Substitutions in a nanobody directed at a DUF3888 domain-containing protein

The starting design was a nanobody (VHH) modelled against a DUF3888 domain-containing protein from Bacillales, with its three CDR loops and part of its framework resting on target loops and the adjoining helices. All structures and outcomes described here were computational predictions, untested by experiment.

Target sequence: MRRPSILLVSITLLFLITTKVYSQDELTREKLLEETLLVRFDPTILEITDKLFMCERIIDIKRVDGDRKHEITIEVVTFEQAHSPPYDLFRITLIDTPSEINVINVKRARNLSTEQLNKHCGFKEGDM

Starting nanobody sequence: EVQLLESGGGLVQPGGSLRLSCAASGRIFRIWIMAWFRQAPGKERELVSEISIAGKANYADSVKGRFTISRDNSKNTLYLQMNSLKPEDTAVYYCNALISLDDETSDYWGQGTLVTVSS

A model of the two together, with the target as the first chain:
């Protein structure tokens, strides 16, 4: 019985299994980590904006004074009822520690253009 | 492909209650906003209520205190509890959602469910 034939079948089976797993839908580790952090900060962001928001993302994370204190910058887009304009971009910087979340800076760009909104939120059908 | 499917509409007497559901299906990364709109015959479609991914809700003045919106993110399902129904609540109720699939975000609409409030 030829050992090379058994080895080739085993390699082919592993390749097929790997290909099938690779073709599945999955969220990247980075997207899941970002999601986990954003869920933590949502109550704080709502307090600041006092409006519904979308297109939430973390744009920067810096370590401050060791590994338990981070400066985090988050962007969100606010809107009026029924997803209507004006659309405002909030950039929120906070300090996150084990015991508290402190907002240290808030910047607001008012009345985004359609082009700015589409680029920030990834709207492909917003070319108007 | 993303689909939104409403259910729970029907005929009810004034003062009655209904619970609407909207299930989102497909390859969904994130649902930013889910909303209920309604359209009565001869009228423009109007917002009833909307709820963000973070759980904050807005209500049209005409339904505040009577309607409650909620979402179950684990099932990608939106609910509208409608209490103390009035004849003026008669309309087709549409589910709407702002959904990201990957790096693309778009509005999606369901086909609607009819609510009739009549003696």
């Amino acid at each position: 019985m030829r050992r090379p034939s058994i080895l080739l079948v085993s390699i082919t089976l592993l390749f097929l299994i790997t290909t099938k797993v690779y073709s599945q839908d999955e969220l990247t580790r980075e997207k899941l980590l970002e999601e986990t952090l954003l869920v933590r900060f949502d109550p704080t962001i709502l307090e600041i904006t006092d409006k519904l928001f979308m297109c939430e993302r973390i744009i920067d994370i810096k370590r401050v004074d060791g590994d338990r204190k981070h400066e985090i910058t988050i962007e969100v887009v606010t809107f009026e009822q029924a997803h209507s304009p004006p659309y405002d971009l909030f950039r929120i910087t906070l300090i996150d520690t084990p015991s508290e979340i402190n907002v240290i800076n808030v910047k607001r760009a008012r009345n985004l253009s359609t082009e700015q909104l589409n680029k920030h939120c990834g709207f492909k059908e917003g070319d108007m | 492909e993303v689909q939104l499917l409403e259910s729970g509409g029907g005929l009810v007497q004034p003062g009655g209650s209904l619970r609407l559901s909207c299930a989102a299906s497909g390859r969904i990364f994130r649902i930013w906003i889910m909303a209920w709109f309604r359209q009565a015959p001869g009228k423009e479609r109007e917002l009833v209520s909307e709820i963000s991914i973070a759980g904050k809700a807005n209500y049209a003045d005409s339904v505040k205190g009577r309607f409650t919106i909620s979402r179950d993110n684990s099932k990608n399902t939106l609910y509208l509890q409608m209490n103390s129904l009035k004849p003026e609540d008669t309309a087709v109720y549409y589910c709407n959602a702002l959904i990201s699939l990957d790096d693309e975000t778009s509005d999606y609409w369901g086909q609607g469910t009819l609510v009739t409030v009549s003696s």

Residues were numbered sequentially along each chain, without an antibody numbering scheme. In CDR1, W32 lay against target M54, C55 and E56, and I33 against target L52, F79 and H83. CDR2 gathered around target L52, framework residues F37 and L47 met target A82, and CDR3 ran along target C121 to K124. Each step altered the best nanobody so far, called the parent sequence.

The first step, R30I/S52F, replaced a CDR1 arginine resting on target E35 and a CDR2 serine touching target L52. It was predicted to be damaging and was dropped. No reliable pose emerged; phenylalanine may have been too bulky, but either substitution could have been responsible.

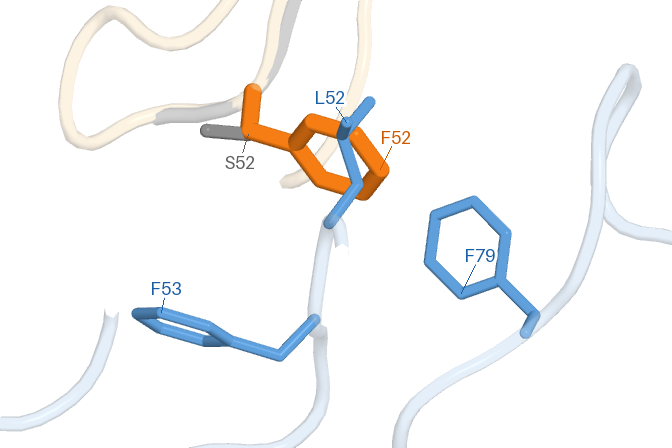
S52F near target L52, F53 and F79, overlaid on the parent's pose, with the old side chain gray, the new one orange and target residues blue. These views use one predicted model apiece and draw its polar contacts as dashes; some don't hold up in repeat predictions, and the text doesn't count them.

E50R/K56W altered CDR2, where E50 touched target L52 and Q81 and hydrogen-bonded to the backbone of target A82, while K56 lay against target L46, K51 and L52 and formed a salt bridge with target D50. By the model, the variant was far less likely to bind. Its placement was uncertain, leaving charge reversal and added bulk as possible causes.

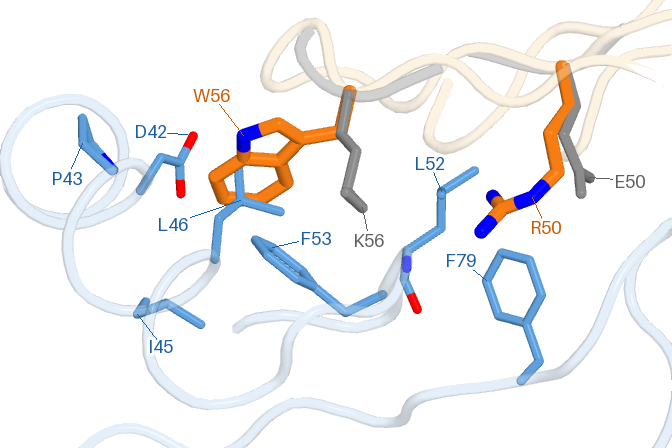
K56W and E50R overlaid on the parent's pose, near target D42, L46, L52, F53 and F79.

F29H/E50D shortened the same glutamate and replaced a CDR1 phenylalanine lying on target L27 and K31. The pair was predicted to be severely damaging and gave no dependable pose. Aspartate kept the charge but may have fallen short of the target backbone, although F29H could also have contributed.

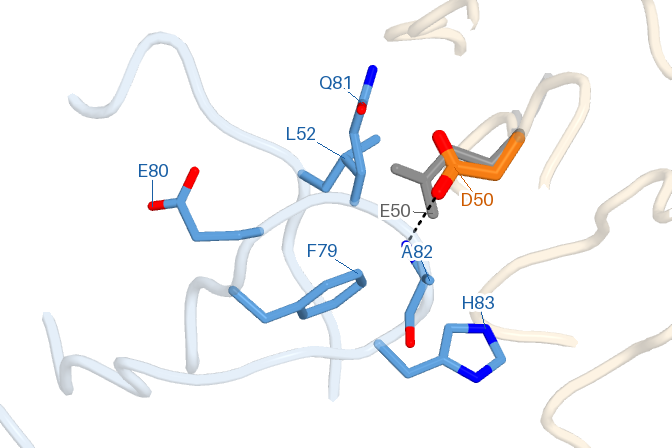
E50D beside target L52 and F79 to H83.

In E50Y/I51L, the glutamate became aromatic, and its neighbour, which only grazed target L52, became leucine. Predicted binding was much poorer. The complex was not reliably modelled, but tyrosine may have been unable to reproduce the glutamate's hydrogen bonding.

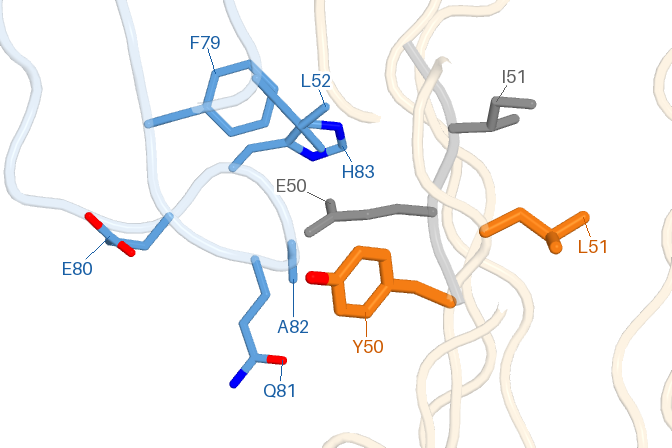
E50Y and I51L beside target L52 and F79 to H83.

R30I/Y59E removed the arginine on target E35 together with a CDR2 tyrosine that brushed target Q81. The model rated this variant less likely to bind and could not place it firmly. R30I had now appeared in two unfavorable pairs, which cast suspicion on it without isolating its effect.

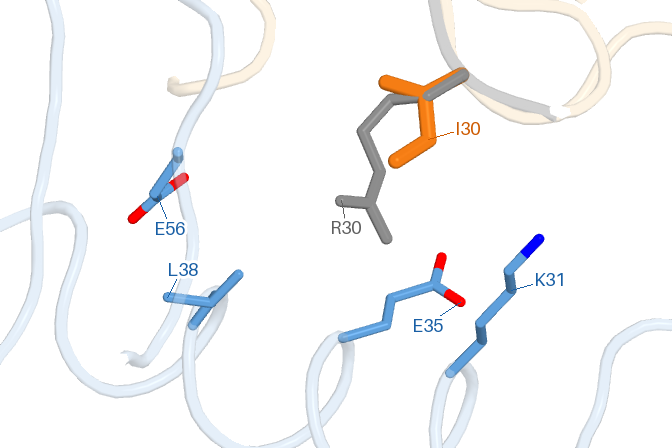
R30I overlaid on the parent's pose, near target K31, E35, L38 and E56.

R27Q/S52T changed a CDR1 arginine with no lasting target contact and the serine beside target L52. The prediction was that this was damaging. With the pose unresolved, crowding by threonine's extra methyl group remained only a conjecture.

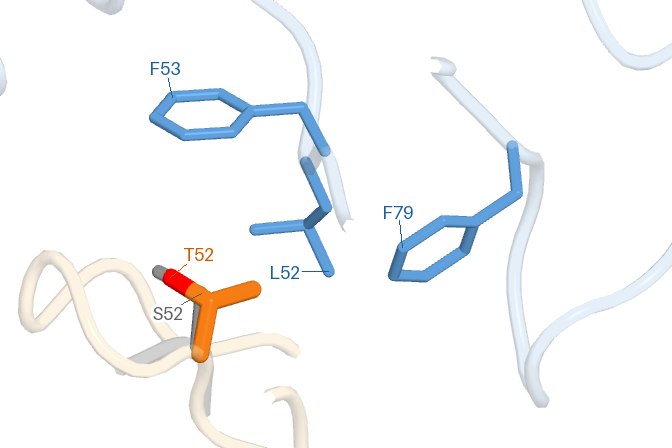
S52T beside target L52, F53 and F79.

E50Y/A54P again exchanged the glutamate bonded to target A82, this time with a CDR2 alanine that sat against target D42 and F53. It was predicted to be highly damaging, and no trustworthy pose was found. Proline could have strained the loop, though loss of the glutamate might have sufficed.

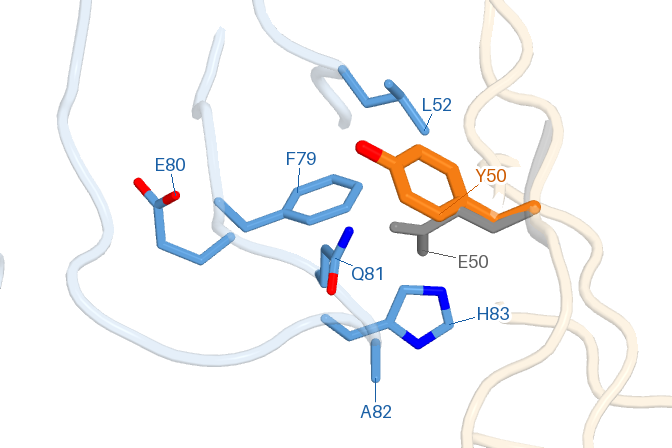
E50Y overlaid on the parent's pose, near target L52 and F79 to H83.

The single substitution T105G affected a CDR3 threonine that hydrogen-bonded to the backbone of target C121, paired backbone to backbone with target G122 and leaned on target F123. Binding became far less likely, by the model. No firm pose resulted; glycine presumably both removed packing and loosened the paired backbone.

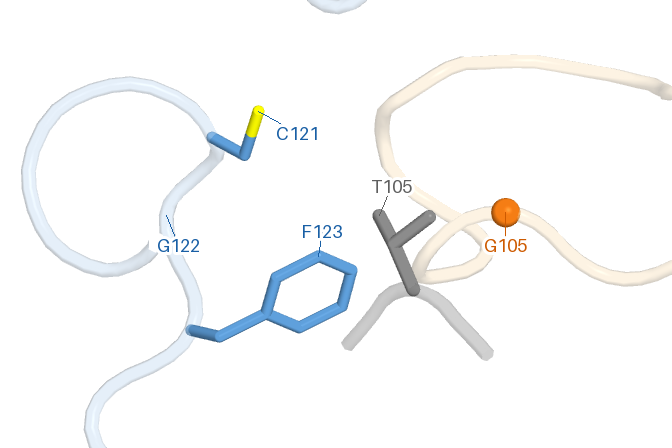
T105G beside target C121, G122 and F123.

T105S kept that threonine's hydroxyl but removed its methyl group. It was predicted to be damaging, though less so than glycine. The pose was again doubtful, but the result suggested that a hydroxyl alone was insufficient and that the branched shape mattered.

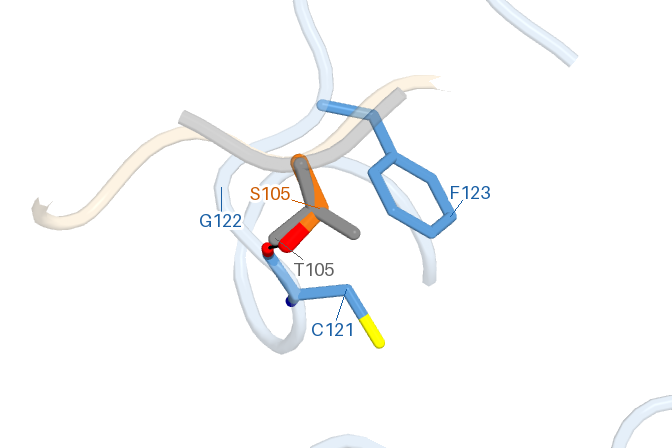
T105S beside target C121, G122 and F123.

E50Q/Y59L neutralized the glutamate bonded to target A82 and replaced the tyrosine at the edge of target Q81. The model found the pair strongly damaging and settled on no clear pose. Every replacement of E50 had fared very badly, suggesting a need for both its length and its charge, although none was tested alone.

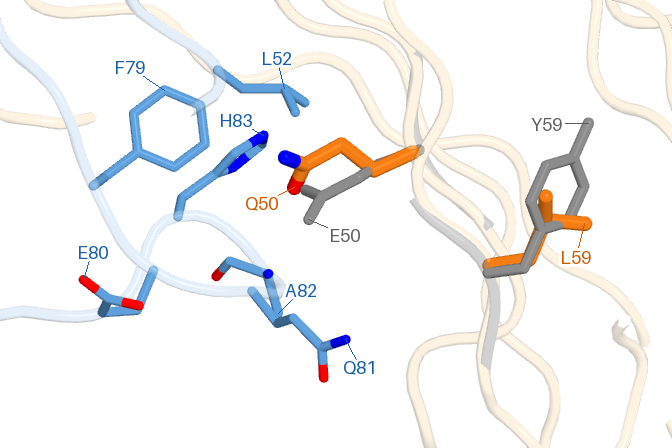
E50Q and Y59L overlaid on the parent's pose, near target L52 and F79 to H83.

N58K lengthened a CDR2 residue resting on target L52 and made it positive. This alone made binding much less likely in the model, so the starting design remained the parent sequence. No secure pose was available, but lysine may have fitted poorly or been repelled by nearby target K51.

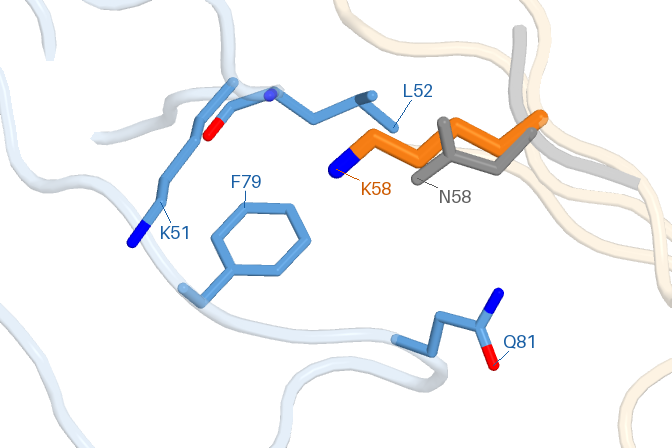
N58K overlaid on the parent's pose, near target K51, L52, F79 and Q81.

S52N put an amide in place of the serine touching target L52. It was predicted to be highly advantageous, and the variant became the parent sequence. N52 kept that contact and added a hydrogen bond to the backbone of target F53. Asparagine probably supplied a polar group at a distance that serine and threonine could not reach, while phenylalanine had none to offer.

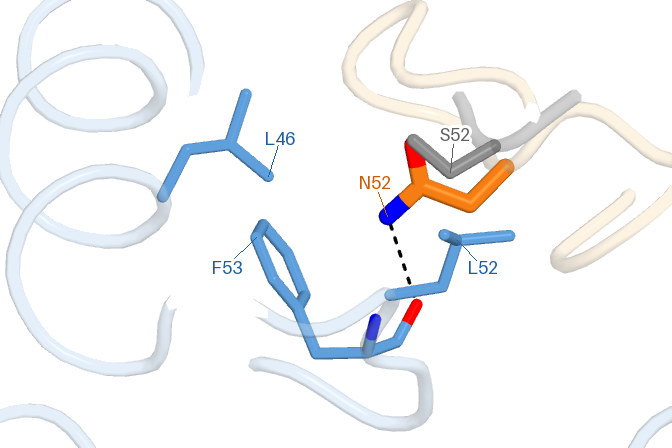
S52N beside target L46, L52 and F53.

K56G/S100Q removed the lysine, which in this parent lay on target L46, K51 and L52 without its earlier salt bridge, and changed a CDR3 serine lacking steady contacts. The variant was more likely to bind, by the model, and both substitutions were carried forward. G56 only skimmed target L46 and L52, and Q100 found no stable partner. Elsewhere, binder E50 shifted its packing from target L52 to A82, and binder S106 gained a hydrogen bond to target D127. Losing the lysine may have let the nanobody settle differently, but neither substitution could be credited alone.

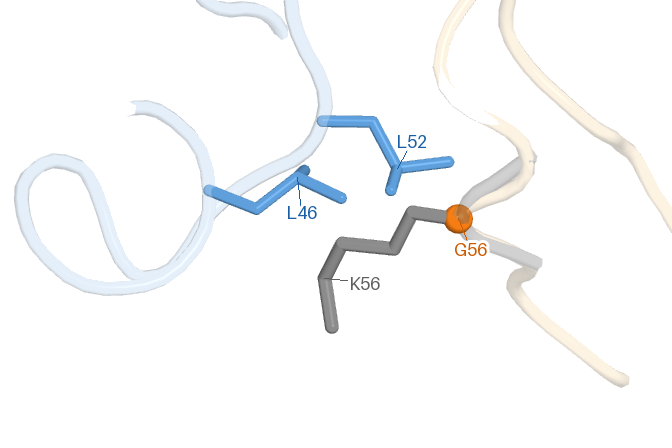
K56G near target L46 and L52, with the earlier binder overlaid on the new pose.

F29Y/T105I altered the phenylalanine on target L27 and K31 and the threonine along target C121 to F123. The pair was predicted to be tolerated, without gain, and was not adopted. Y29 kept the same contacts. I105 lost the hydrogen bond to target C121 but packed against it and target F123, and still paired with the backbone of target G122. Set beside the glycine and serine results, this suggested that β-branching mattered more than the hydroxyl.

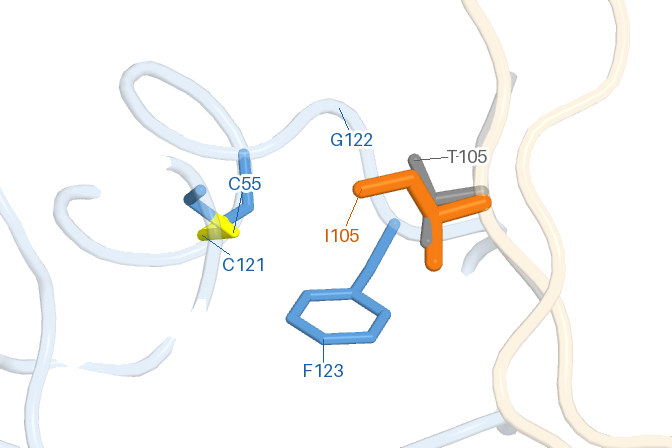
T105I beside target C55, C121, G122 and F123.

In CDR3, L98I/D102G changed a leucine then touching target F123 and an aspartate that no longer held its initial salt bridge to target K31. This step was predicted to be advantageous and supplied the new parent sequence. I98 reached target H83 as well as F123, while G102 made no persistent contact. Better packing against these rings or greater loop freedom could have explained the gain.

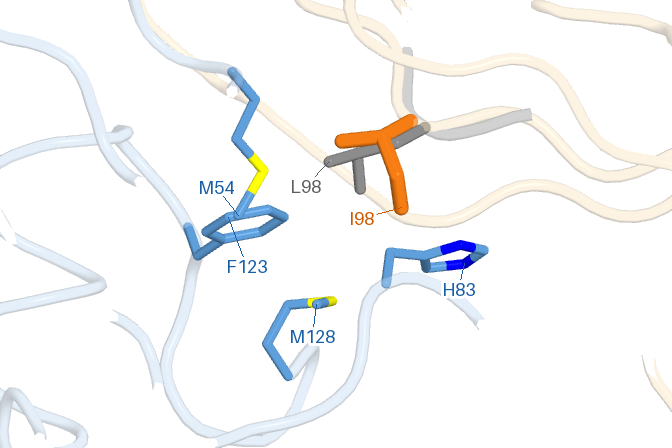
L98I among target M54, H83, F123 and M128.

E104F/S106E replaced a CDR3 glutamate that packed and formed a salt bridge with target K124, along with the serine bonded to target D127. By the model, binding was about equally likely, and the parent sequence was retained. F104 still lay against target K124, and E106 took over the salt bridge but sat near the like-charged target D127. These gains and losses plausibly cancelled.

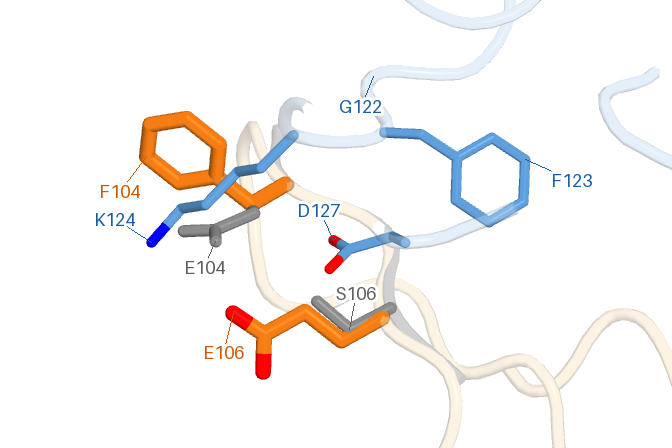
S106E and E104F beside target G122, F123, K124 and D127.

G56Y placed a ring where glycine had scarcely met target L46 and L52. It was predicted to be tolerated but no better, and was not kept. Y56 lay against target L46 and F53, while binder A54 lost its contact with target F53, so the ring seemed to trade existing packing for new.

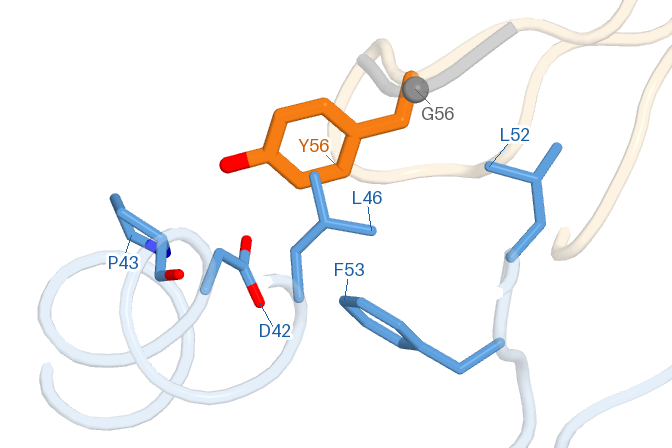
G56Y near target D42, P43, L46, L52 and F53.

The best design overall carried S52N/K56G/L98I/S100Q/D102G. It was predicted to be far more likely to bind than the starting design, and its interface was modelled with confidence.

Final nanobody sequence: EVQLLESGGGLVQPGGSLRLSCAASGRIFRIWIMAWFRQAPGKERELVSEINIAGGANYADSVKGRFTISRDNSKNTLYLQMNSLKPEDTAVYYCNAIIQLGDETSDYWGQGTLVTVSS

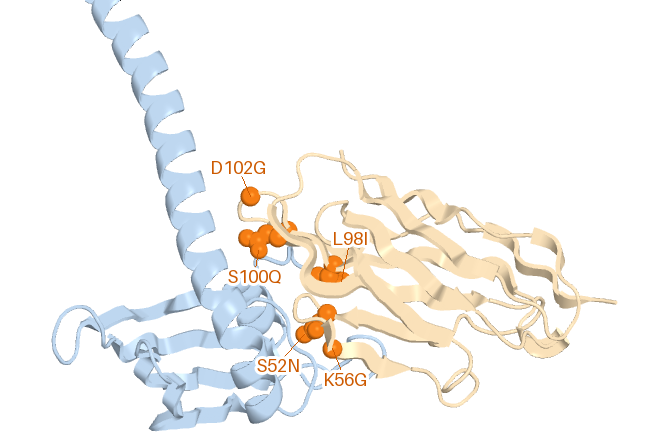
The whole final complex, with the target pale blue, the binder pale orange and side chains differing from the start as orange spheres.

The predictions favored a binder with closely fitted polar groups facing the backbone of the target's loops. In CDR2, this meant asparagine at position 52, bonded to target F53 and the clearest individual gain, and glutamate at 50, which in the final complex bonded to target A82 and H83 and again touched target L52. In CDR3, it meant a β-branched residue at 105, paired with the backbone of target G122 and packed against target F123. Around these, binder W32, I33, F37 and L47, which were never varied, supplied hydrophobic packing, joined by an aromatic residue at 29 and isoleucine at 98. An acidic side chain met target K124, and position 56 accepted glycine or tyrosine. The predictions disfavored lysine at 58 and glycine or serine at 105 and, on the evidence of paired substitutions only, replacement of E50, isoleucine at 30, and phenylalanine or threonine at 52.